Designing a minibinder against FapR

The target is the transcription factor FapR from Geobacillus kaustophilus.

Target sequence: MRKSKRERQRLLQETIRENPFITDEELAEKFSVSVQTIRLDRLELSIPELRERIKNVARQSFADKVRALPLEEVIGDIIDIEPDASAISIFDVKEEHVFRRTRIARGHHLFAQANSLAVAVIHDELALTAKATIRFVRQVKEGERVVAKAKVTGKTAHGRTIVEVNSYVGQELVFSGTFEMYRSNIEKKDGDSNEYRG

Starting binder: MKEKKKEIVLPLPEKDRDLFGPIVFEYLDKFGDSEFNEDFGERLSEVEAYYEDDKLTIIFTFN

In silico complex, binder last:
């Protein structure tokens, strides 16, 4: 027995709320409608496609762990973060990110993804990059997805936190960087007023 | 075979240290272009940037 469009859409919203990762194919099977009907329902309900829902869930999960940058200032989308330890972000290279003729990503986007991730992984609202050494290993093309993986690996003699960021397309390294991160109180010997909250 | 380097030194007051990333971003845009690489005869391979004494230093290496 066929459900009304209104009742189907209500159940669809509830189903997606309970399982944000459900595919359009699974929904079509569940409700005995075409995949196209599900896509139209999502459009009318302003429900994003699966990829975007995954990103939103990851973003919401990590919002209170990222102190140094508002999430909207992070270049790419953080999909995993362990404060002061490691983080992963994804960046989908689109037409606005490439040189028009070659469709090769401009290097500054790879740097921005890596640098913002290095800042974000530091559990300190005053985290700033003091030094960056980066290498462009392979050109990245339009349509490729760059996965940046940041890892806190140690400290310098001056107490700056070292973050290593390696970025991949598939299994292939395309960019690497070492970031020395200033934290509050690192350059001060007397233990200044910037107390750590956290 | 010689590495080619370009060094840029910019004043950057401590109050503006958060502009480290945006400034390096802008200079990568300027010097990461394939036309610029052809002017130096090599591909941009490495960048080192660091903040010290109210200055931002950016060193581009081409090979």
């Amino acid at each position: 027995m066929r459900k009304s469009k209104r009742e189907r859409q209500r159940l669809l919203q509830e189903t997606i709320r309970e399982n944000p990762f459900i595919t359009d194919e699974e929904l079509a099977e569940k409700f005995s409608v075409s995949v196209q009907t599900i896509r139209l329902d999502r459009l009318e309900l302003s429900i994003p496609e699966l990829r975007e829902r995954i990103k939103n869930v990851a973003r919401q999960s990590f919002a209170d762990k990222v102190r140094a940058l508002p999430l909207e200032e992070v270049i790419g989308d953080i999909i995993d973060i362990e404060p002061d330890a490691s983080a992963i972000s994804i960046f989908d290279v689109k037409e606005e990110h490439v040189f028009r003729r070659t469709r090769i990503a401009r290097g500054h986007h790879l740097f921005a993804q890596a640098n913002s991730l290095a800042v974000a992984v530091i559990h300190d609202e005053l985290a700033l990059t003091a030094k960056a050494t980066i290498r462009f290993v392979r050109q990245v093309k339009e349509g490729e997805r760059v996965v940046a993986k940041a890892k806190v690996t140690g400290k310098t003699a001056h107490g700056r936190t070292i973050v290593e960021v390696n970025s991949y397309v598939g299994q292939e390294l395309v960019f690497s960087g070492t970031f020395e991160m200033y934290r509050s109180n690192i350059e001060k010997k007397d233990g200044d007023s910037n107390e750590y909250r956290g | 075979m010689k590495e080619k380097k370009k060094e840029i030194v910019l004043p950057l007051p401590e109050k503006d240290r958060d502009l480290f990333g945006p400034i390096v971003f802008e200079y990568l845009d300027k010097f990461g272009d394939s036309e610029f690489n052809e002017d130096f005869g090599e591909r941009l391979s490495e960048v080192e940037a660091y903040y010290e004494d109210d200055k931002l230093t950016i060193i581009f290496t081409f090979n």

All structures and binding effects described here are inferred by computation, not observed in experiments.

Trial 1. The first swap is R43→W on binder strand 2, where the arginine only grazes target F136 and V137. The modelled interaction gets weaker, so the starting design remains the incumbent. W43 rests against target I104 and Q139, and the binder shifts. The new contacts do not explain the loss.

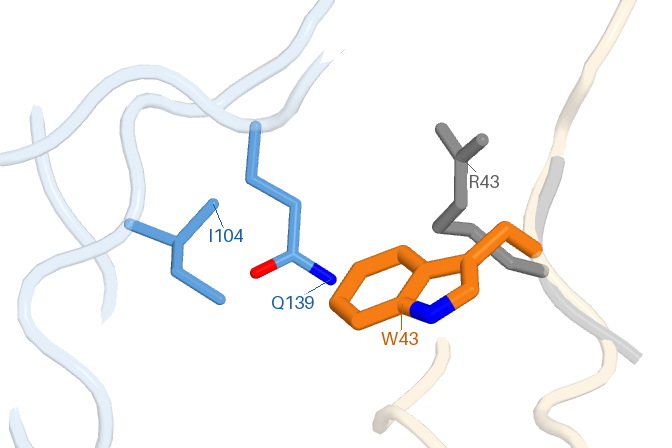
R43→W beside target I104 and Q139, with the old binder overlaid on the new pose, the old side chain gray, the new one orange and target residues blue. Here and below, any dashes link polar atoms that lie close in one sampled model; the discussion ignores those that don't recur across predictions.

Trial 2. S45→W replaces a strand 2 serine whose backbone hydrogen-bonds to that of target F136. The prediction is about level, and the incumbent stays. In a shifted pose, W45 keeps the bond and leans on target R135. The backbone pairing probably matters more here than the side chain.

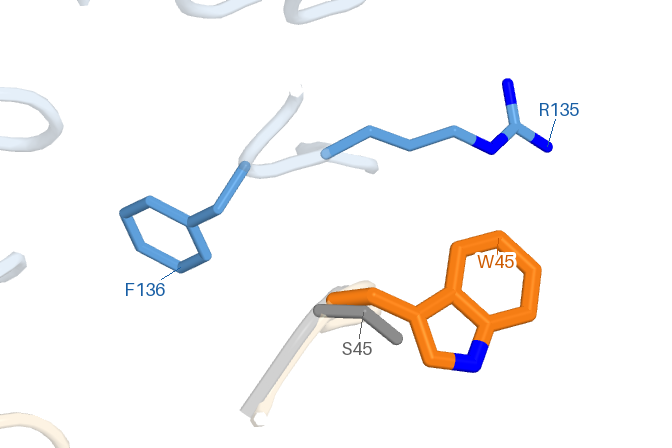
S45→W with target R135 and F136, the old binder overlaid on the new pose.

Trial 3. D33→N removes the charge from a binder loop residue lying against target F99. This design comes out behind in the prediction. N33 still meets F99, reaches target R106, and hydrogen-bonds to target H108 and the G107 backbone. Losing a negative charge near R106 may cost more than those bonds return.

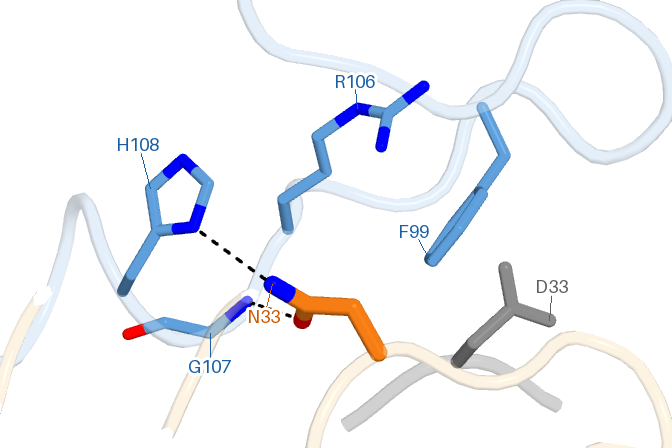
D33→N with target F99, R106, G107 and H108.

Trial 4. F25→H, R43→W and F60→L go in together. Binder F25, on helix 1, touches target H108 and A112, R43 skims target F136 and V137, and F60, on strand 3, has no lasting contact. The modelled interaction weakens. In a shifted pose, H25 hydrogen-bonds to target H108 and touches F111, W43 meets target F136, and L60 stays off the interface. Binder L28 and E46 lose target F136 and R135, respectively, which may contribute, but no single swap can be blamed.

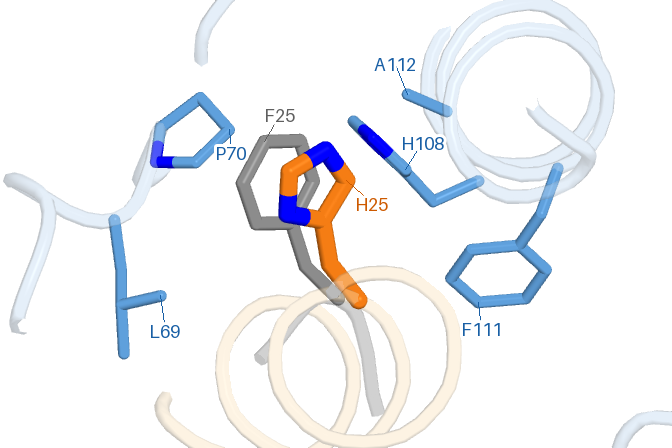
F25→H near target H108, F111 and A112, the old binder overlaid on the new pose.

Trial 5. K55→I changes a strand 3 residue with no persistent target contact. The prediction puts it behind the incumbent. I55 finds no partner either, yet the binder moves, its D16 forming a salt bridge with target R59 while its D33 leaves target F99. The effect is presumably indirect.

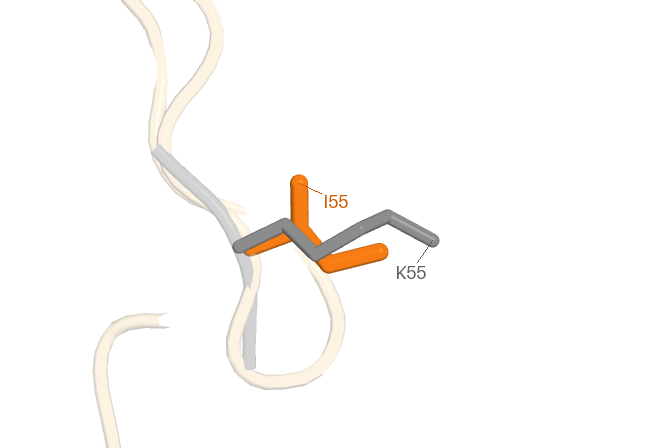
K55→I, the old binder overlaid on the new pose, with no target residue near enough to draw.

Trial 6. R17→L and D18→A on helix 1 are combined with R43→W. The old contacts are all faint: R17 with target L128, A130 and Y182, D18 with L128, and R43 with F136 and V137. The modelled interaction gets stronger, and this design becomes the incumbent. L17 settles against target L128, A18 only brushes it, and W43 has no stable partner. Binder Y51 also gains packing against target A130. Leucine plausibly suits this nonpolar spot better than arginine, although the trial does not separate the swaps.

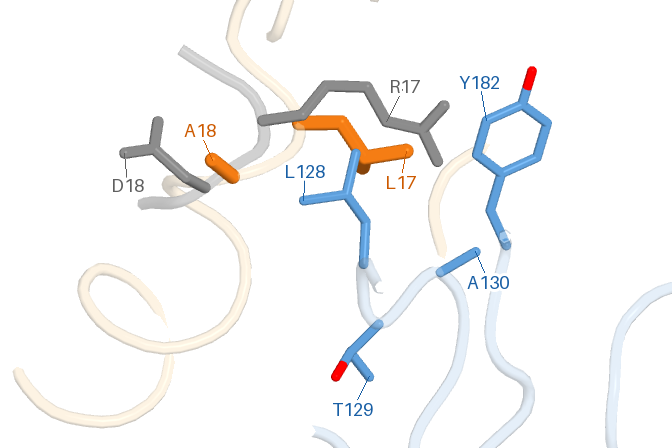
R17→L and D18→A with target L128, T129, A130 and Y182.

Trial 7. F25→H is tried alone, replacing a ring that now contacts target H108, F111 and A112. The modelled interaction is essentially unchanged, and the swap is not kept. As the pose shifts, H25 touches target L71 and hydrogen-bonds to H108, while binder D29 loses its hydrogen bond to that histidine. One polar contact may simply replace another.

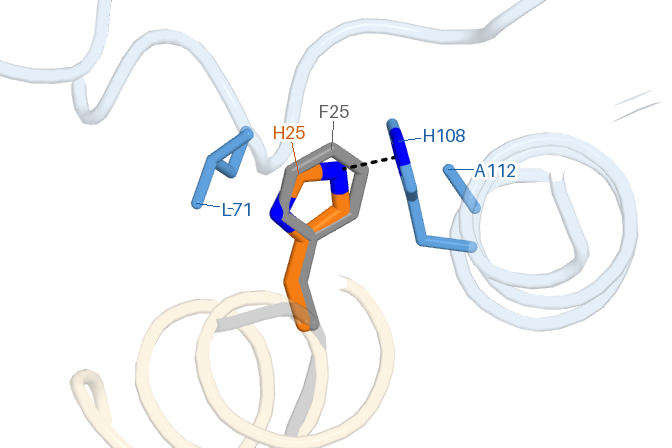
F25→H with target L71, H108 and A112, the old binder overlaid on the new pose.

Trial 8. S45→I puts a branched side chain where the binder backbone pairs with target F136. The prediction shows little difference, so serine stays. The backbone bond persists; elsewhere, binder F36 gains target F99 and T102 while binder E46 loses target R135. As with tryptophan, position 45 seems tolerant of different side chains.

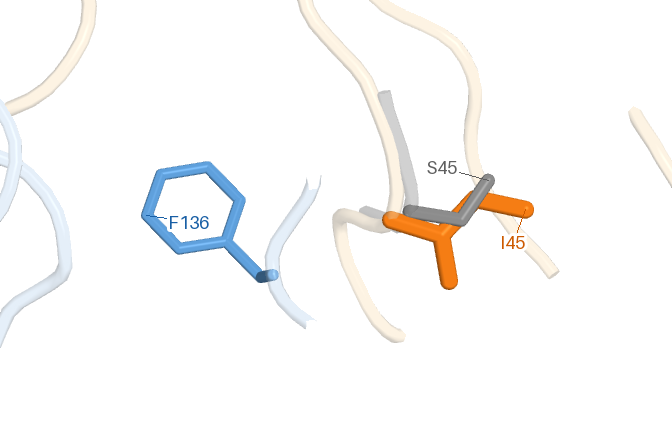
S45→I beside target F136.

Trial 9. F25→H returns with S45→T and D54→G. F25 lies against target H108, F111 and A112, S45 pairs with target F136, and loop residue D54 has no regular contact. The combination comes out slightly behind in the prediction. H25 hydrogen-bonds to H108, T45 keeps the pairing, and G54 remains unengaged. Binder L17 loses target L128, and binder D29 loses its salt bridge to target R106. These losses may outweigh a new bridge from binder E14 to target K189.

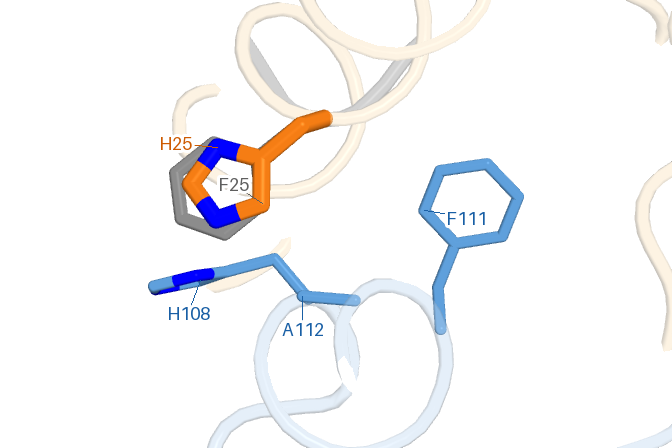
F25→H with target H108, F111 and A112.

Trial 10. E38→P alters a helix 2 residue that has no consistent target partner. The modelled interaction holds about steady, and the incumbent is retained. P38 makes no contact of its own. Binder F36 gains target R101 and binder W43 gains target F136, apparently without net benefit.

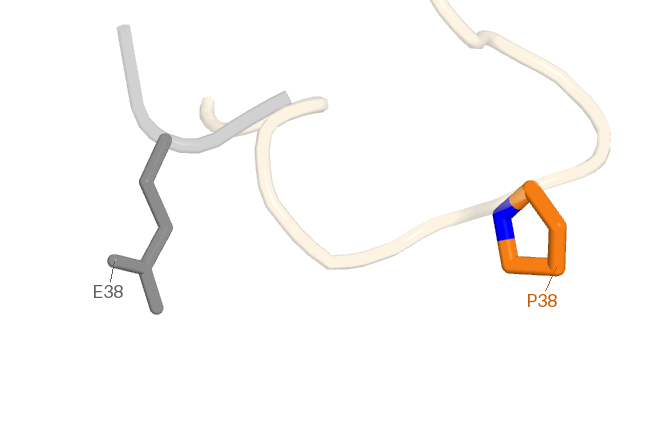
E38→P, the old binder overlaid on the new pose, with no target residue near enough to draw.

Trial 11. L28→I reshapes a helix 1 side chain nestled against target H108, F111 and F136. It comes out slightly ahead in the prediction and is carried forward. I28 touches the same residues in a shifted pose. Branching closer to the backbone may fit this aromatic patch a little better.

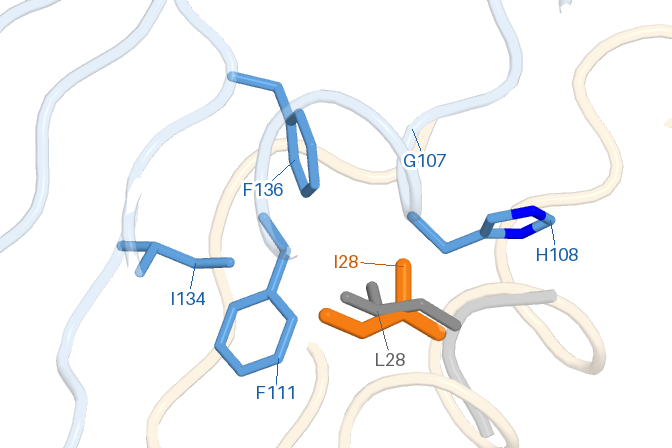
L28→I near target H108, F111 and F136, the old binder overlaid on the new pose.

Trial 12. S34→P replaces a helix 2 serine in glancing contact with target F99. The prediction is roughly a tie, leaving the incumbent in place. The binder shifts, and P34 sits against target F99 and T102. The ring's added packing may be offset by the loss of serine's hydroxyl or flexibility.

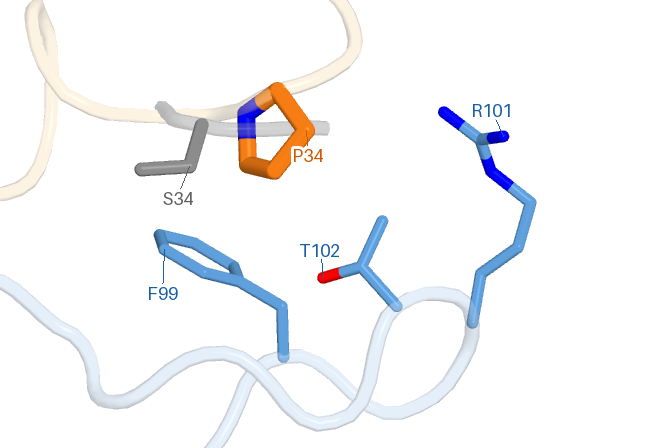
S34→P with target F99, R101 and T102.

Trial 13. F25→S removes the ring that contacts target H108, F111 and A112. The modelled interaction strengthens, making this the new incumbent. S25 touches only F111, and the pose shifts. A small residue here may let the binder seat more favorably as a whole, despite less local contact.

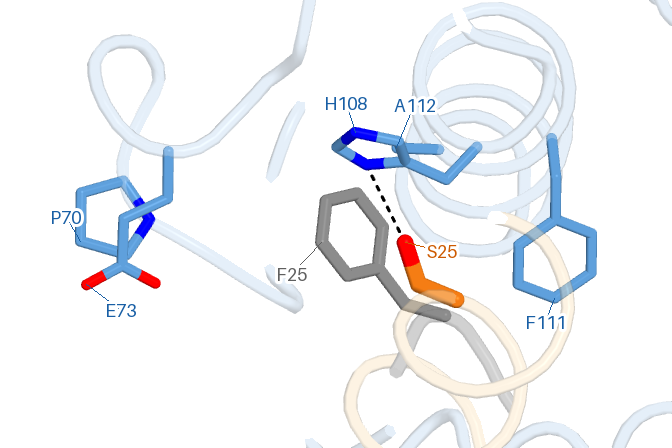
F25→S with target P70, E73, H108, F111 and A112.

Trial 14. S25→N, S34→W and V47→W are made together. S25 touches target F111, while S34 now contacts target F99, T102 and I104, with a hydrogen bond to T102. V47, on strand 2, both packs and pairs backbones with target I134. The design falls far behind in the prediction. N25 hydrogen-bonds to target H108, W34 trades T102 for target Q139, and W47 adds target F136. The binder moves, and its E35 loses hydrogen bonds to target R100 and R101. The added bulk may pry helix 2 from that loop, though the responsible swap is not isolated.

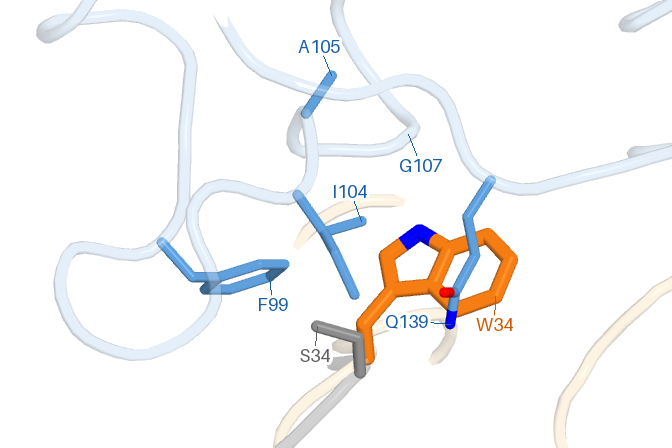
S34→W near target F99, I104 and Q139, the old binder overlaid on the new pose.

Trial 15. D29→E lengthens the helix 1 acid that forms a salt bridge with target R106 and touches H108. Neither version clearly leads in the prediction, and aspartate stays. E29 keeps both partners, although binder S34 loses its hold on target F99, T102 and I104 as contacts appear elsewhere. Either acid seems able to serve R106.

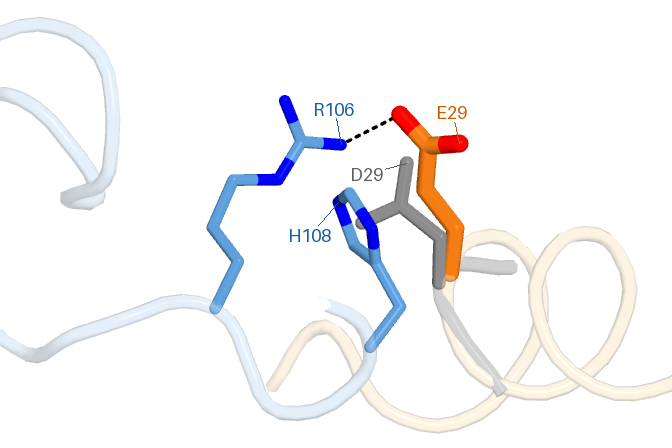
D29→E with target R106 and H108, the old binder overlaid on the new pose.

Trial 16. S25→W replaces the serine beside target F111 with an indole. The modelled interaction gets weaker. W25 reaches target F62, H108 and A112 and hydrogen-bonds to H108, but the pose shifts. Binder L17, F20 and S34 lose target Y182, A132 and F99, respectively. Bulk at position 25 appears to buy local contact at the expense of the wider interface.

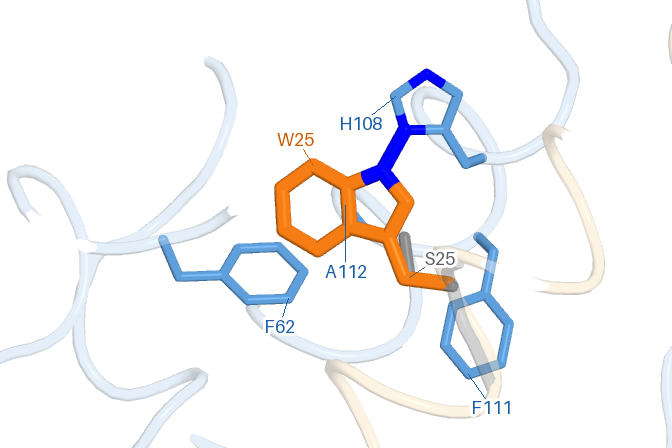
S25→W with target F62, H108, F111 and A112, the old binder overlaid on the new pose.

Trial 17. A49→Y enlarges a strand 2 residue whose backbone pairs with target A132. The modelled interaction becomes much weaker. Y49 keeps the pairing, contacts target F111, T129 and A132, and hydrogen-bonds to target N115. In the shifted pose, binder F20 loses target A130 and K131, and binder L17 loses target Y182. The tyrosine probably acts as a wedge that displaces helix 1.

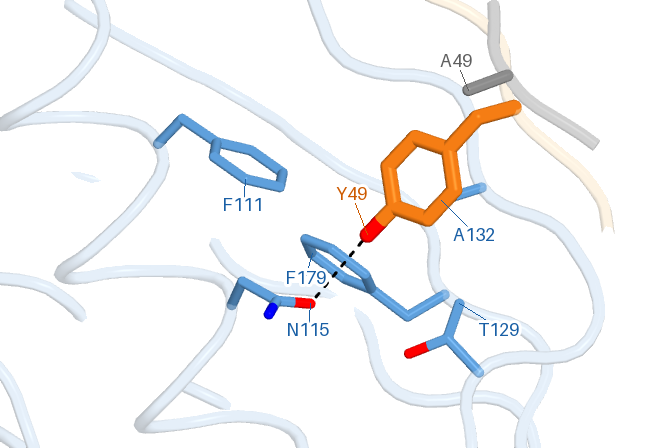
A49→Y with target F111, N115, T129, A132 and F179.

The best design is the incumbent from trial 13, carrying R17→L, D18→A, F25→S, L28→I and R43→W. It comes out far ahead of the start in the prediction, and its interface is modelled with confidence.

Final binder: MKEKKKEIVLPLPEKDLALFGPIVSEYIDKFGDSEFNEDFGEWLSEVEAYYEDDKLTIIFTFN

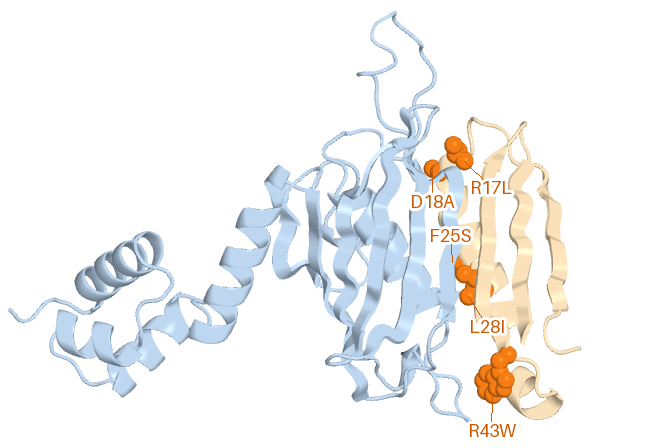
The final complex, with the target pale blue, the binder pale orange and side chains that differ from the start as orange spheres.

The predictions favor a binder that pairs a strand with the target's: binder S45, V47, A49 and Y51 make backbone bonds to target F136, I134, A132 and A130, respectively. Position 45 accepts serine, isoleucine or tryptophan, whereas alanine is strongly preferred to tyrosine at 49. On helix 1, the favored design places nonpolar L17 against target L128 and Y182, F20 along target T129 to A132, and V24 and I28 against target F111. It has a small residue at 25 and an acid at 29 facing target R106.

At the target loop from F99 to I104, the predictions prefer aspartate to asparagine at binder position 33. In the final model, binder S34 and E35 hydrogen-bond to this loop, and binder E38 and D39 form salt bridges with target R101. Binder W43 touches target I104 and Q139, but shows no predicted benefit as a lone swap. The predictions argue against tryptophan at 25 and tyrosine at 49, large side chains that gain contacts of their own while the rest of the binder loses established ones.